The starting design is an antibody Fv that sits across a BrnT family toxin from a Terrabacteria-group organism, touching it with both its heavy chain (HC) and light chain (LC).

The target sequence is: MPFVSLQFNLEALRKLAERGLAQDDVVSLFRAERVVWTTNPNPRADNSRLVIGPTPAGRMITVVVDRDSDDHGRWHVMTAWDATPAQIKLFRKAG

The starting design is: VH: EVQLQESGPSLVKPSQTLSLTCSVTGDSITDFPGSWIRKFPGNKLEYMGYIDYDGDTYYHPSLKSRISITRDTSKNQHYLQLSSVTTEDTATYYCANDGGGYWGEGTLVTVSA VL: DIVLTQSPATLSVTPGDSVSLSCRASQSIDRFLHWYQQKSHESPRLLIKYASILESGIPSRFSGSGSGTDFTLSINSVETEDFGMYFCQQIYDDPTTFGGGTKLEIK

Modelled complex:
Amino acid sequence: MPFVSLQFNLEALRKLAERGLAQDDVVSLFRAERVVWTTNPNPRADNSRLVIGPTPAGRMITVVVDRDSDDHGRWHVMTAWDATPAQIKLFRKAG
Amino acid sequence: EVQLQESGPSLVKPSQTLSLTCSVTGDSITDFPGSWIRKFPGNKLEYMGYIDYDGDTYYHPSLKSRISITRDTSKNQHYLQLSSVTTEDTATYYCANDGGGYWGEGTLVTVSA
Amino acid sequence: DIVLTQSPATLSVTPGDSVSLSCRASQSIDRFLHWYQQKSHESPRLLIKYASILESGIPSRFSGSGSGTDFTLSINSVETEDFGMYFCQQIYDDPTTFGGGTKLEIK
Repeated sequence: MPFVSLQFNLEALRKLAERGLAQDDVVSLFRAERVVWTTNPNPRADNSRLVIGPTPAGRMITVVVDRDSDDHGRWHVMTAWDATPAQIKLFRKAG
Repeated sequence: EVQLQESGPSLVKPSQTLSLTCSVTGDSITDFPGSWIRKFPGNKLEYMGYIDYDGDTYYHPSLKSRISITRDTSKNQHYLQLSSVTTEDTATYYCANDGGGYWGEGTLVTVSA
Repeated sequence: DIVLTQSPATLSVTPGDSVSLSCRASQSIDRFLHWYQQKSHESPRLLIKYASILESGIPSRFSGSGSGTDFTLSINSVETEDFGMYFCQQIYDDPTTFGGGTKLEIK
């Protein structure tokens, strides 16, 4: 994966904490050997993506990221949740 | 903090449509998937289906012909409709987030003539 | 569908005993298994995610192990509030399914 930079606003950090996720859990996904990127069928911004992968502790999570309009290597973390069975299946089949 | 609450009728007659509402506070339903689960008499749990953050739905195959899960993002609510009910649909119905960390209190629905 | 078989169906113990509850899957589900507790007239409570990750707020006397087809929920020194039903759930594939449950009751 190319290097990316992640931005977290206060609302995103609140949502992560609600779901027992630290900022570092999401950051670790982008350093992992394998994650799955897919299109966001209901995007809040033009370049929204889903990133599916495991945390170091072994949770499988889905993260919504929106690409910054000015800096295409910068992504804004919008929310994350434990991956659904469909998202887990997508991860399993991509590898 | 996320809270979920089921509401709807407790008694439904056979052949009618069961309609339940899940009201969500503390987070937006566009930010995480929501699911419906039911518990039959005898402690058997069945995962009925879910509506993903983007509005796509996934249903248990045995229910696919009779189930509809929808949402209203302006009200922050999910809805369950189960058509053509029989007494075998008598159960406690729960809504939950997709990860199982937050569940509603559940609502008992009895299907009886 | 992936079938989860829980055993024993009922486990009668005295508070202070340590116990293990079994969940066996009909095919490999890797670590994609959750454990729930449900007491009478309450909603299910998530205890363990992904076979071994303790949910926040759950006492450390609960632990989970296993992968593939064989999974175990362990309770070290059972307390009176632990009596109730325990369910496993696989989240490996749709439709997600639950085991039939184990009832933990006072001896």

Numbering is sequential along each chain, and residues without HC or LC belong to the target. All structures and binding outcomes here come from computation, not from experiment.

HC D27 and HC D31 form salt bridges with R19 and K15, respectively, on a target helix, while HC P33 and HC Y53 rest against W81. LC Y50 and LC I53 cover the stretch from A57 to M60, and LC F32, LC I91, LC Y92 and LC D93 meet the helix bearing I88, K89 and R92. This design is the first baseline, the best so far, on which each candidate is built.

What happens with HC G26Y, HC Y58I, LC F32T and LC D93A? The result is a large predicted loss, with no reliable pose. The LC mutations remove a ring that lay against M60 and I88 and a salt bridge to K89, either of which could matter.

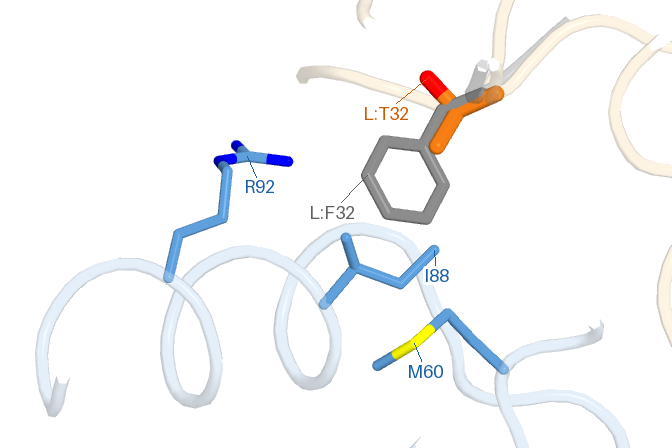
LC F32T near M60, I88 and R92, with the old side chain gray, the new one orange and target residues blue. These views use one predicted model apiece and draw its polar contacts as dashes; the text follows the consensus of the predictions, so the two can differ.

How do LC F32W and LC I91Y fare? They are expected to reduce affinity sharply, and the model cannot place the antibody with confidence. Both original residues touched I88, so enlarging them together may crowd that helix.

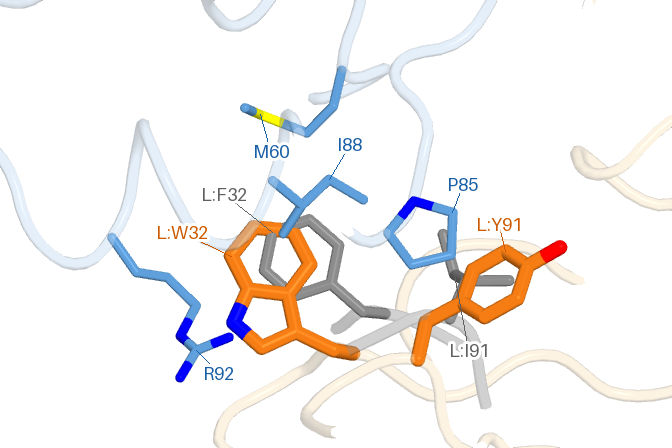
LC F32W and LC I91Y near M60, P85, I88 and R92.

What about HC D98S with LC F32Y? This candidate is a better predicted binder and becomes the baseline. LC Y32 keeps I88 and trades M60 for R92, whose flat guanidinium group suits an aromatic neighbor. In CDR-H3, HC S98 only grazes T84, where the aspartate packed, but removes a negative charge near D82. Elsewhere, HC D31 gains contacts with R19, T79 and W81, while LC Y50 loses its hydrogen bond to D82. Either mutation could be responsible.

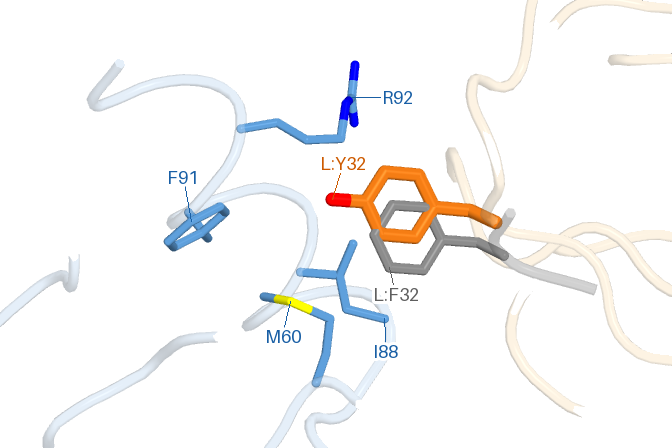
LC F32Y near M60, I88, F91 and R92.

Where do HC T30K and HC D52Y lead? They give a much poorer predicted binder. HC K30 finds no lasting partner. HC Y52 preserves the hydrogen bond to Q87 and leans on W81, but HC D31 loses T79 and W81, suggesting that the new ring displaces a useful neighbor.

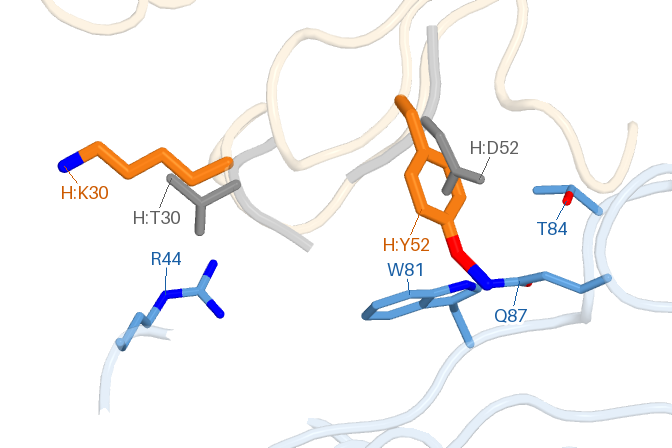
HC D52Y and HC T30K near R44, W81, T84 and Q87.

What follows from HC D52S and LC R31F? The predicted loss is large, and no dependable pose emerges. HC D52 hydrogen-bonded to Q87, and LC R31 to the backbone of G58. Serine may be too short for the first role, and a phenylalanine side chain cannot fill the second.

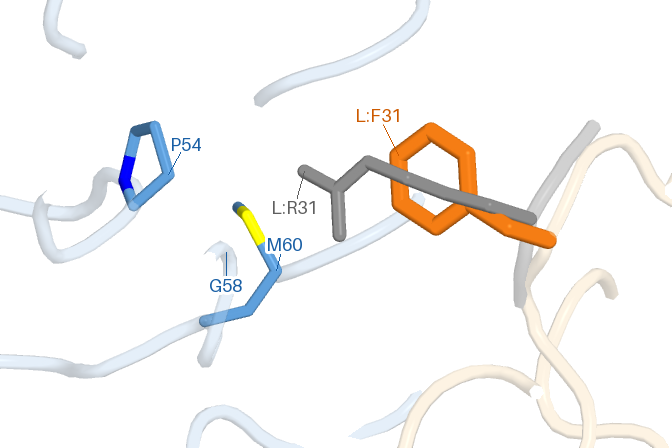
LC R31F near P54, G58 and M60.

How does the baseline take HC S98K and LC Y50N? The pair is expected to reduce affinity greatly, leaving the pose uncertain. In CDR-L2, LC Y50 lay against R59 and M60 and hydrogen-bonded to the M60 backbone, a span asparagine probably cannot cover. Lysine may also be too long for the space by D82 and T84.

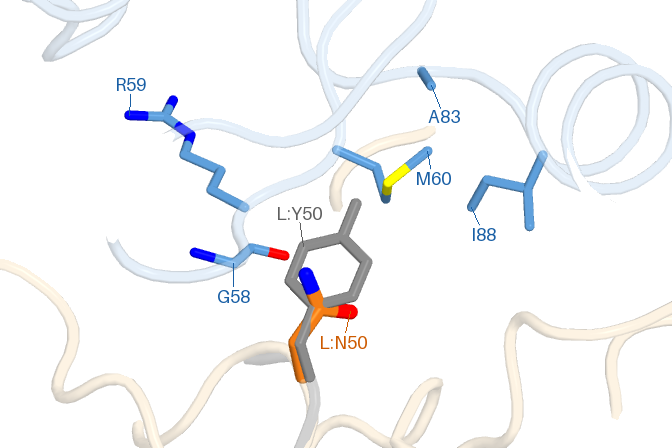
LC Y50N, laid onto the earlier design's pose, near G58, R59, M60, A83 and I88.

What comes of HC D31F, LC R31S, LC I91M and LC D93S? A far poorer predicted binder results, without a trustworthy pose. The mutations remove the carboxylates paired with K15, R19 and K89, and alter the residues touching G58 and I88. Lost charge pairing is a plausible cause.

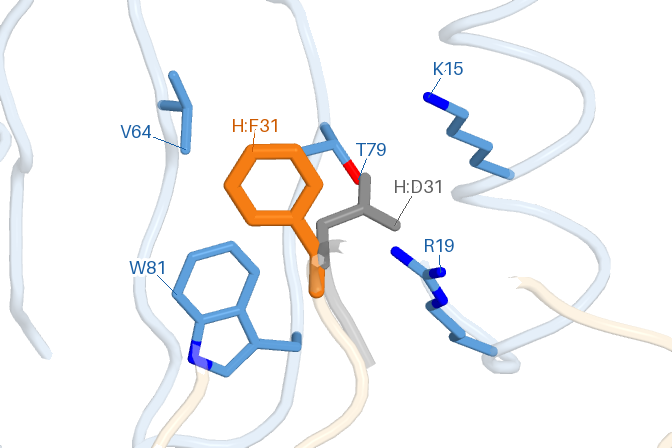
HC D31F near K15, R19, V64, T79 and W81.

And HC T30N, HC Y53V, LC I91F and LC D94M? Together they bring a predicted loss. HC V53 still touches W81 but gives up the tyrosine's packing with L50 and hydrogen bond to N40, and HC D52 loses Q87. LC F91 keeps I88, LC M94 settles against P85 and A86, and HC N30 makes no lasting contact. The added packing apparently fails to compensate.

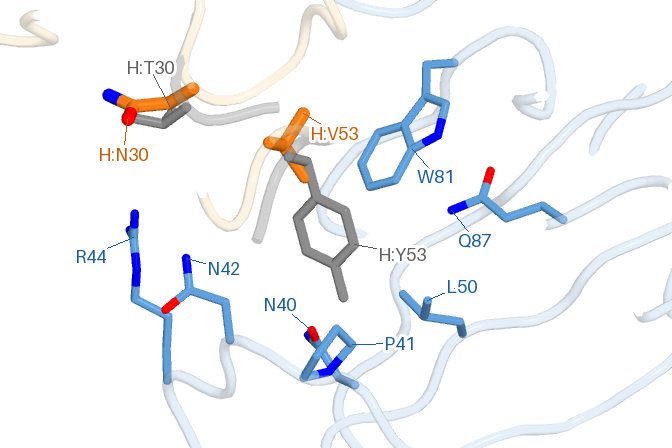
HC Y53V and HC T30N near N40, N42, R44, L50 and W81.

What do HC D31P and HC Y50K do? They are expected to reduce affinity substantially, and the antibody adopts a different pose. HC P31, uncharged and lacking a backbone NH, retains none of the aspartate's contacts. HC K50 pairs with E11, whereas the tyrosine lay along T84 to A86. A new salt bridge says little when the whole interface has moved.

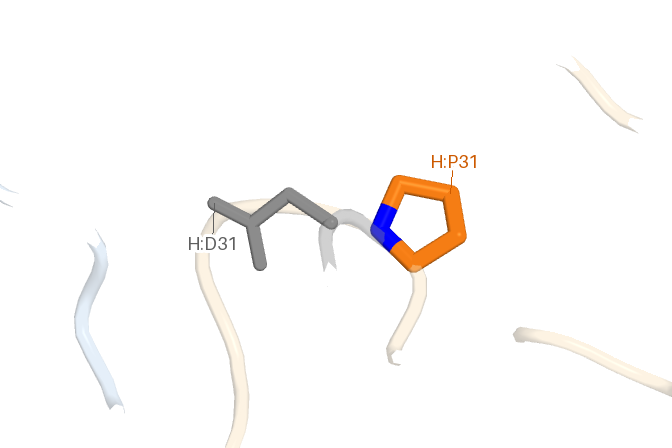
HC D31P, with the old binder laid onto the new pose and no target residue close enough to draw.

What is the effect of HC F32W and HC P33D in CDR-H1? This is a poorer predicted binder. HC W32 loses the phenylalanine's faint touch on R19, and HC D33 keeps T84 but leaves W81. The backbone hydrogen bond from HC D31 to R19 also goes. Proline's nonpolar ring probably suits the tryptophan better than a carboxylate does.

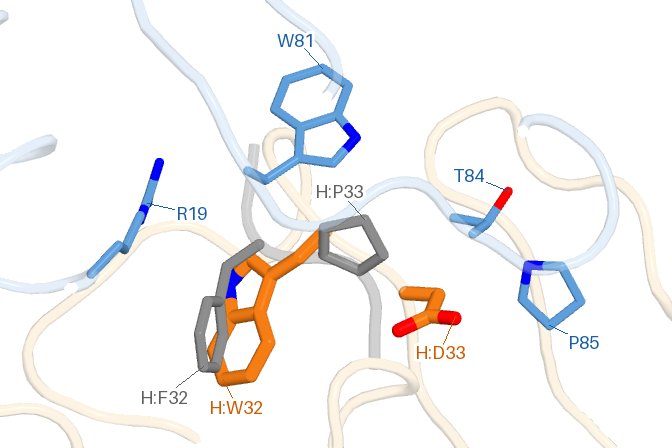
HC P33D and HC F32W near R19, W81, T84 and P85.

How do HC D54V and LC Y92E compare with the baseline? They produce a large predicted loss. HC V54 touches N42 as well as P41, and both LC E92 and LC D30 form salt bridges with R92. However, the packing and backbone hydrogen bond between LC Y92 and R92 vanish, and several HC contacts slip. Exposed salt bridges compete with water and may be a poor substitute for a ring.

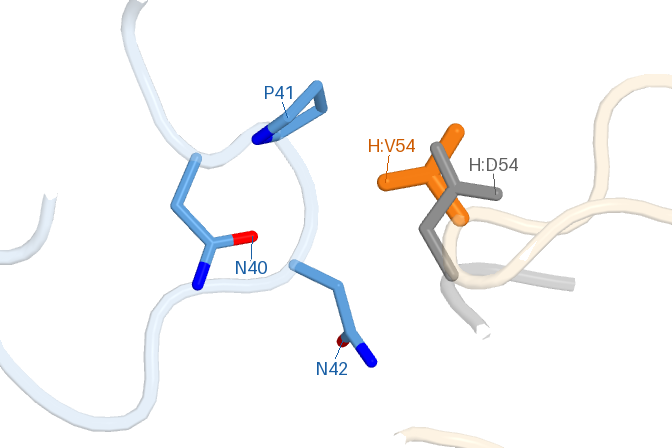
HC D54V near N40, P41 and N42.

What happens under HC Y53F, HC S98I, HC G99A and LC Y92K? Predicted affinity falls steeply, and no convincing pose is found. HC F53 lacks the hydroxyl that could bond to N40, CDR-H3 grows bulkier beside D82, and LC K92 brings a positive charge toward R92. Any of these could contribute.

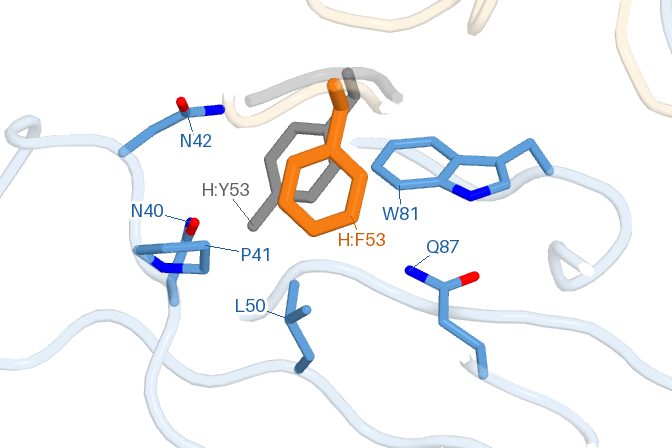
HC Y53F near N40, N42, L50 and W81.

What of HC D54Q, LC R31W, LC K49N and LC Y92E? Their combination is a much poorer predicted binder, with an unresolved pose. Replacing the framework residue LC K49 removes a like charge near R59, but any relief may be outweighed by changing the residues that held G58, R92 and P41.

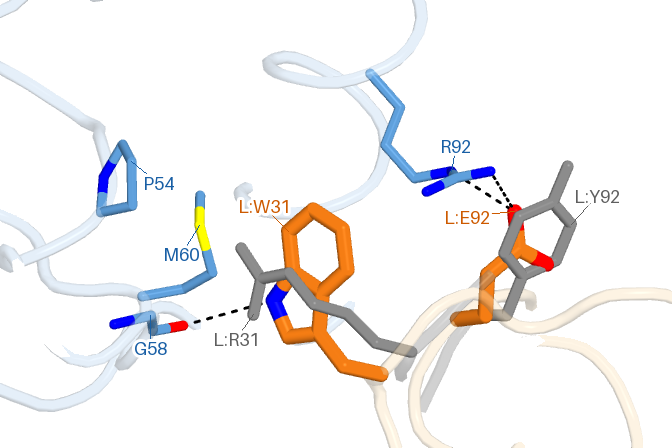
LC R31W and LC Y92E near P54, G58, M60 and R92.

Where do HC S28Y and HC D31G leave the design? They are expected to reduce affinity. HC Y28 makes no stable contact, while HC G31 merely brushes R19 and W81. The missing salt bridges to K15 and R19 and hydrogen bond to T79 offer the likeliest explanation.

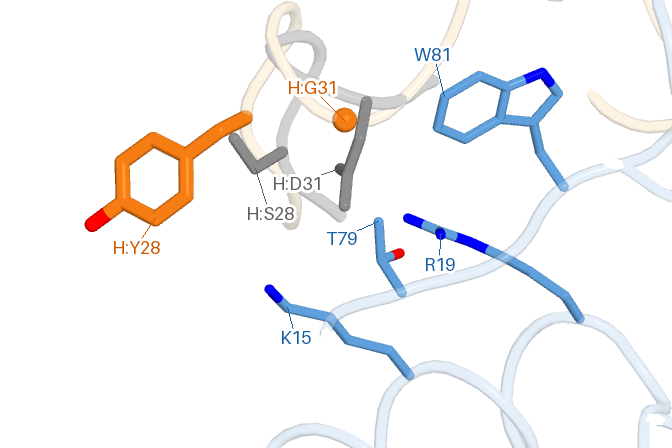
HC D31G and HC S28Y near K15, R19, T79 and W81.

What results from HC S28W, HC P33F, HC Y50V and HC G99H? The outcome is a large predicted loss. HC F33 retains W81 and T84, and HC H99 presses against D82, but HC W28 finds no partner and HC V50 loses the stretch from T84 to A86. Hydrogen bonds to E18, R19 and Q87 disappear too, as though the added bulk shifts the HC loops.

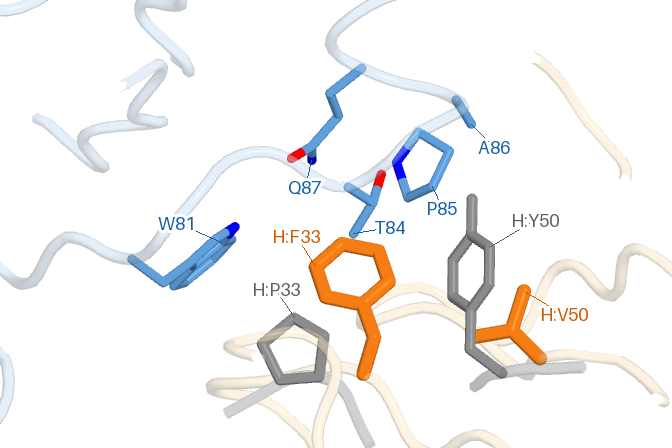
HC P33F and HC Y50V near W81, T84, P85, A86 and Q87.

How do HC D52E and LC I53L perform? They are expected to enhance affinity, and this candidate becomes the baseline. Glutamate, one carbon longer than aspartate, keeps the hydrogen bond to Q87 and adds packing and a hydrogen bond with T84. LC L53 covers A57, G58 and R59 just as isoleucine did. The contacts point toward HC E52, although neither mutation is tested alone.

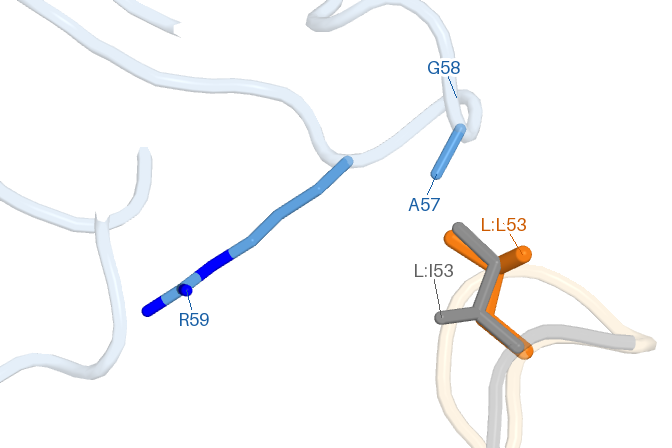
LC I53L near A57, G58 and R59.

What about HC Y53L with LC D94K? Predicted binding is far poorer, and the pose cannot be trusted. Leucine lacks both the ring that lay against N42, L50 and W81 and the polar tip for bonding to N40. LC K94 also reverses a charge at the edge of the interface, near P85 and A86.

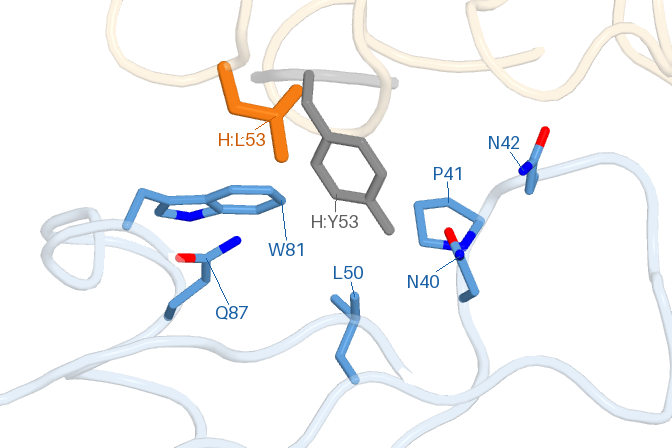
HC Y53L near N40, N42, L50 and W81.

What follows from HC T30E, HC Y50R, HC Y58H and HC G100Q? They yield a predicted gain and become the baseline. HC R50 keeps P85 but loses T84 and the hydrogen bond to the A86 backbone, HC H58 only skims A86, and neither HC E30 nor HC Q100 touches the target consistently. HC F32 settles onto R19, while LC I91 leaves I88. These contacts do not explain the improvement.

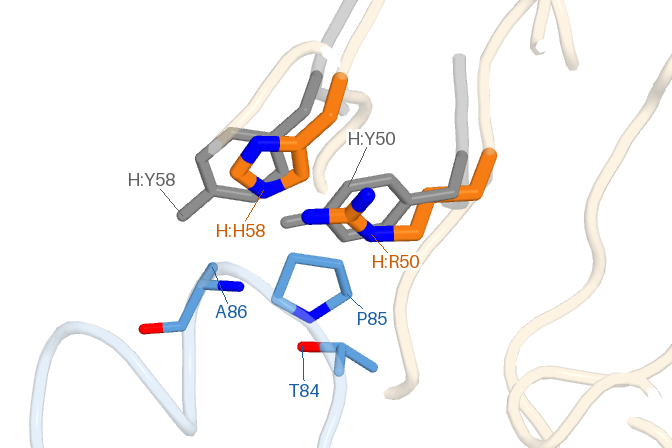
HC Y50R and HC Y58H near T84, P85 and A86.

This baseline is the best design overall, a far better predicted binder than the start, with a confidently modelled interface. It carries HC T30E, HC Y50R, HC D52E, HC Y58H, HC D98S, HC G100Q, LC F32Y and LC I53L.

Its sequence is: VH: EVQLQESGPSLVKPSQTLSLTCSVTGDSIEDFPGSWIRKFPGNKLEYMGRIEYDGDTHYHPSLKSRISITRDTSKNQHYLQLSSVTTEDTATYYCANSGQGYWGEGTLVTVSA VL: DIVLTQSPATLSVTPGDSVSLSCRASQSIDRYLHWYQQKSHESPRLLIKYASLLESGIPSRFSGSGSGTDFTLSINSVETEDFGMYFCQQIYDDPTTFGGGTKLEIK

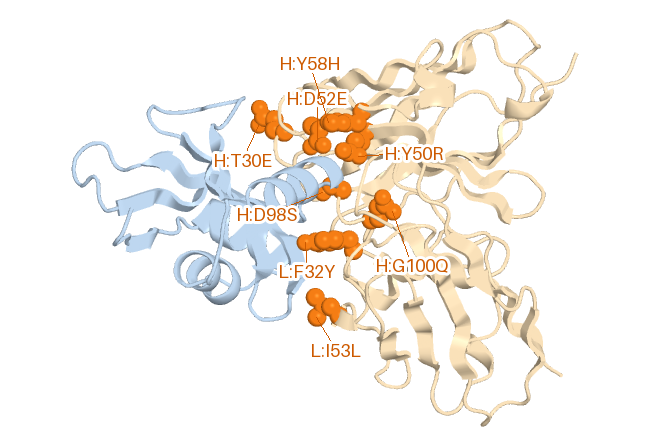
The final complex, with the target pale blue, the binder pale orange and side chains that differ from the start as orange spheres.

Because mutations always come in groups, the lessons for single positions are inferences. The predictions favor acids facing the target's basic residues: HC D27 at R19, HC D31 at K15 and R44, and LC D93 at K89. Around W81 they favor compact HC P33 and aromatic HC Y53, with HC E52 reaching T84 and a small, neutral residue at HC 98. On the light chain, they favor tyrosines at LC 32 and LC 92 against the I88 to R92 helix and at LC 50 against R59 and M60, alongside LC R31 bonding to the G58 backbone and an aliphatic residue at LC 53.

The predictions argue against replacing HC D31, HC Y53 or LC Y92, crowding I88 with larger rings, or trading established packing for an exposed salt bridge. They mostly favor modest changes in reach or polarity where residues already touch the target, with freer substitution at the margins.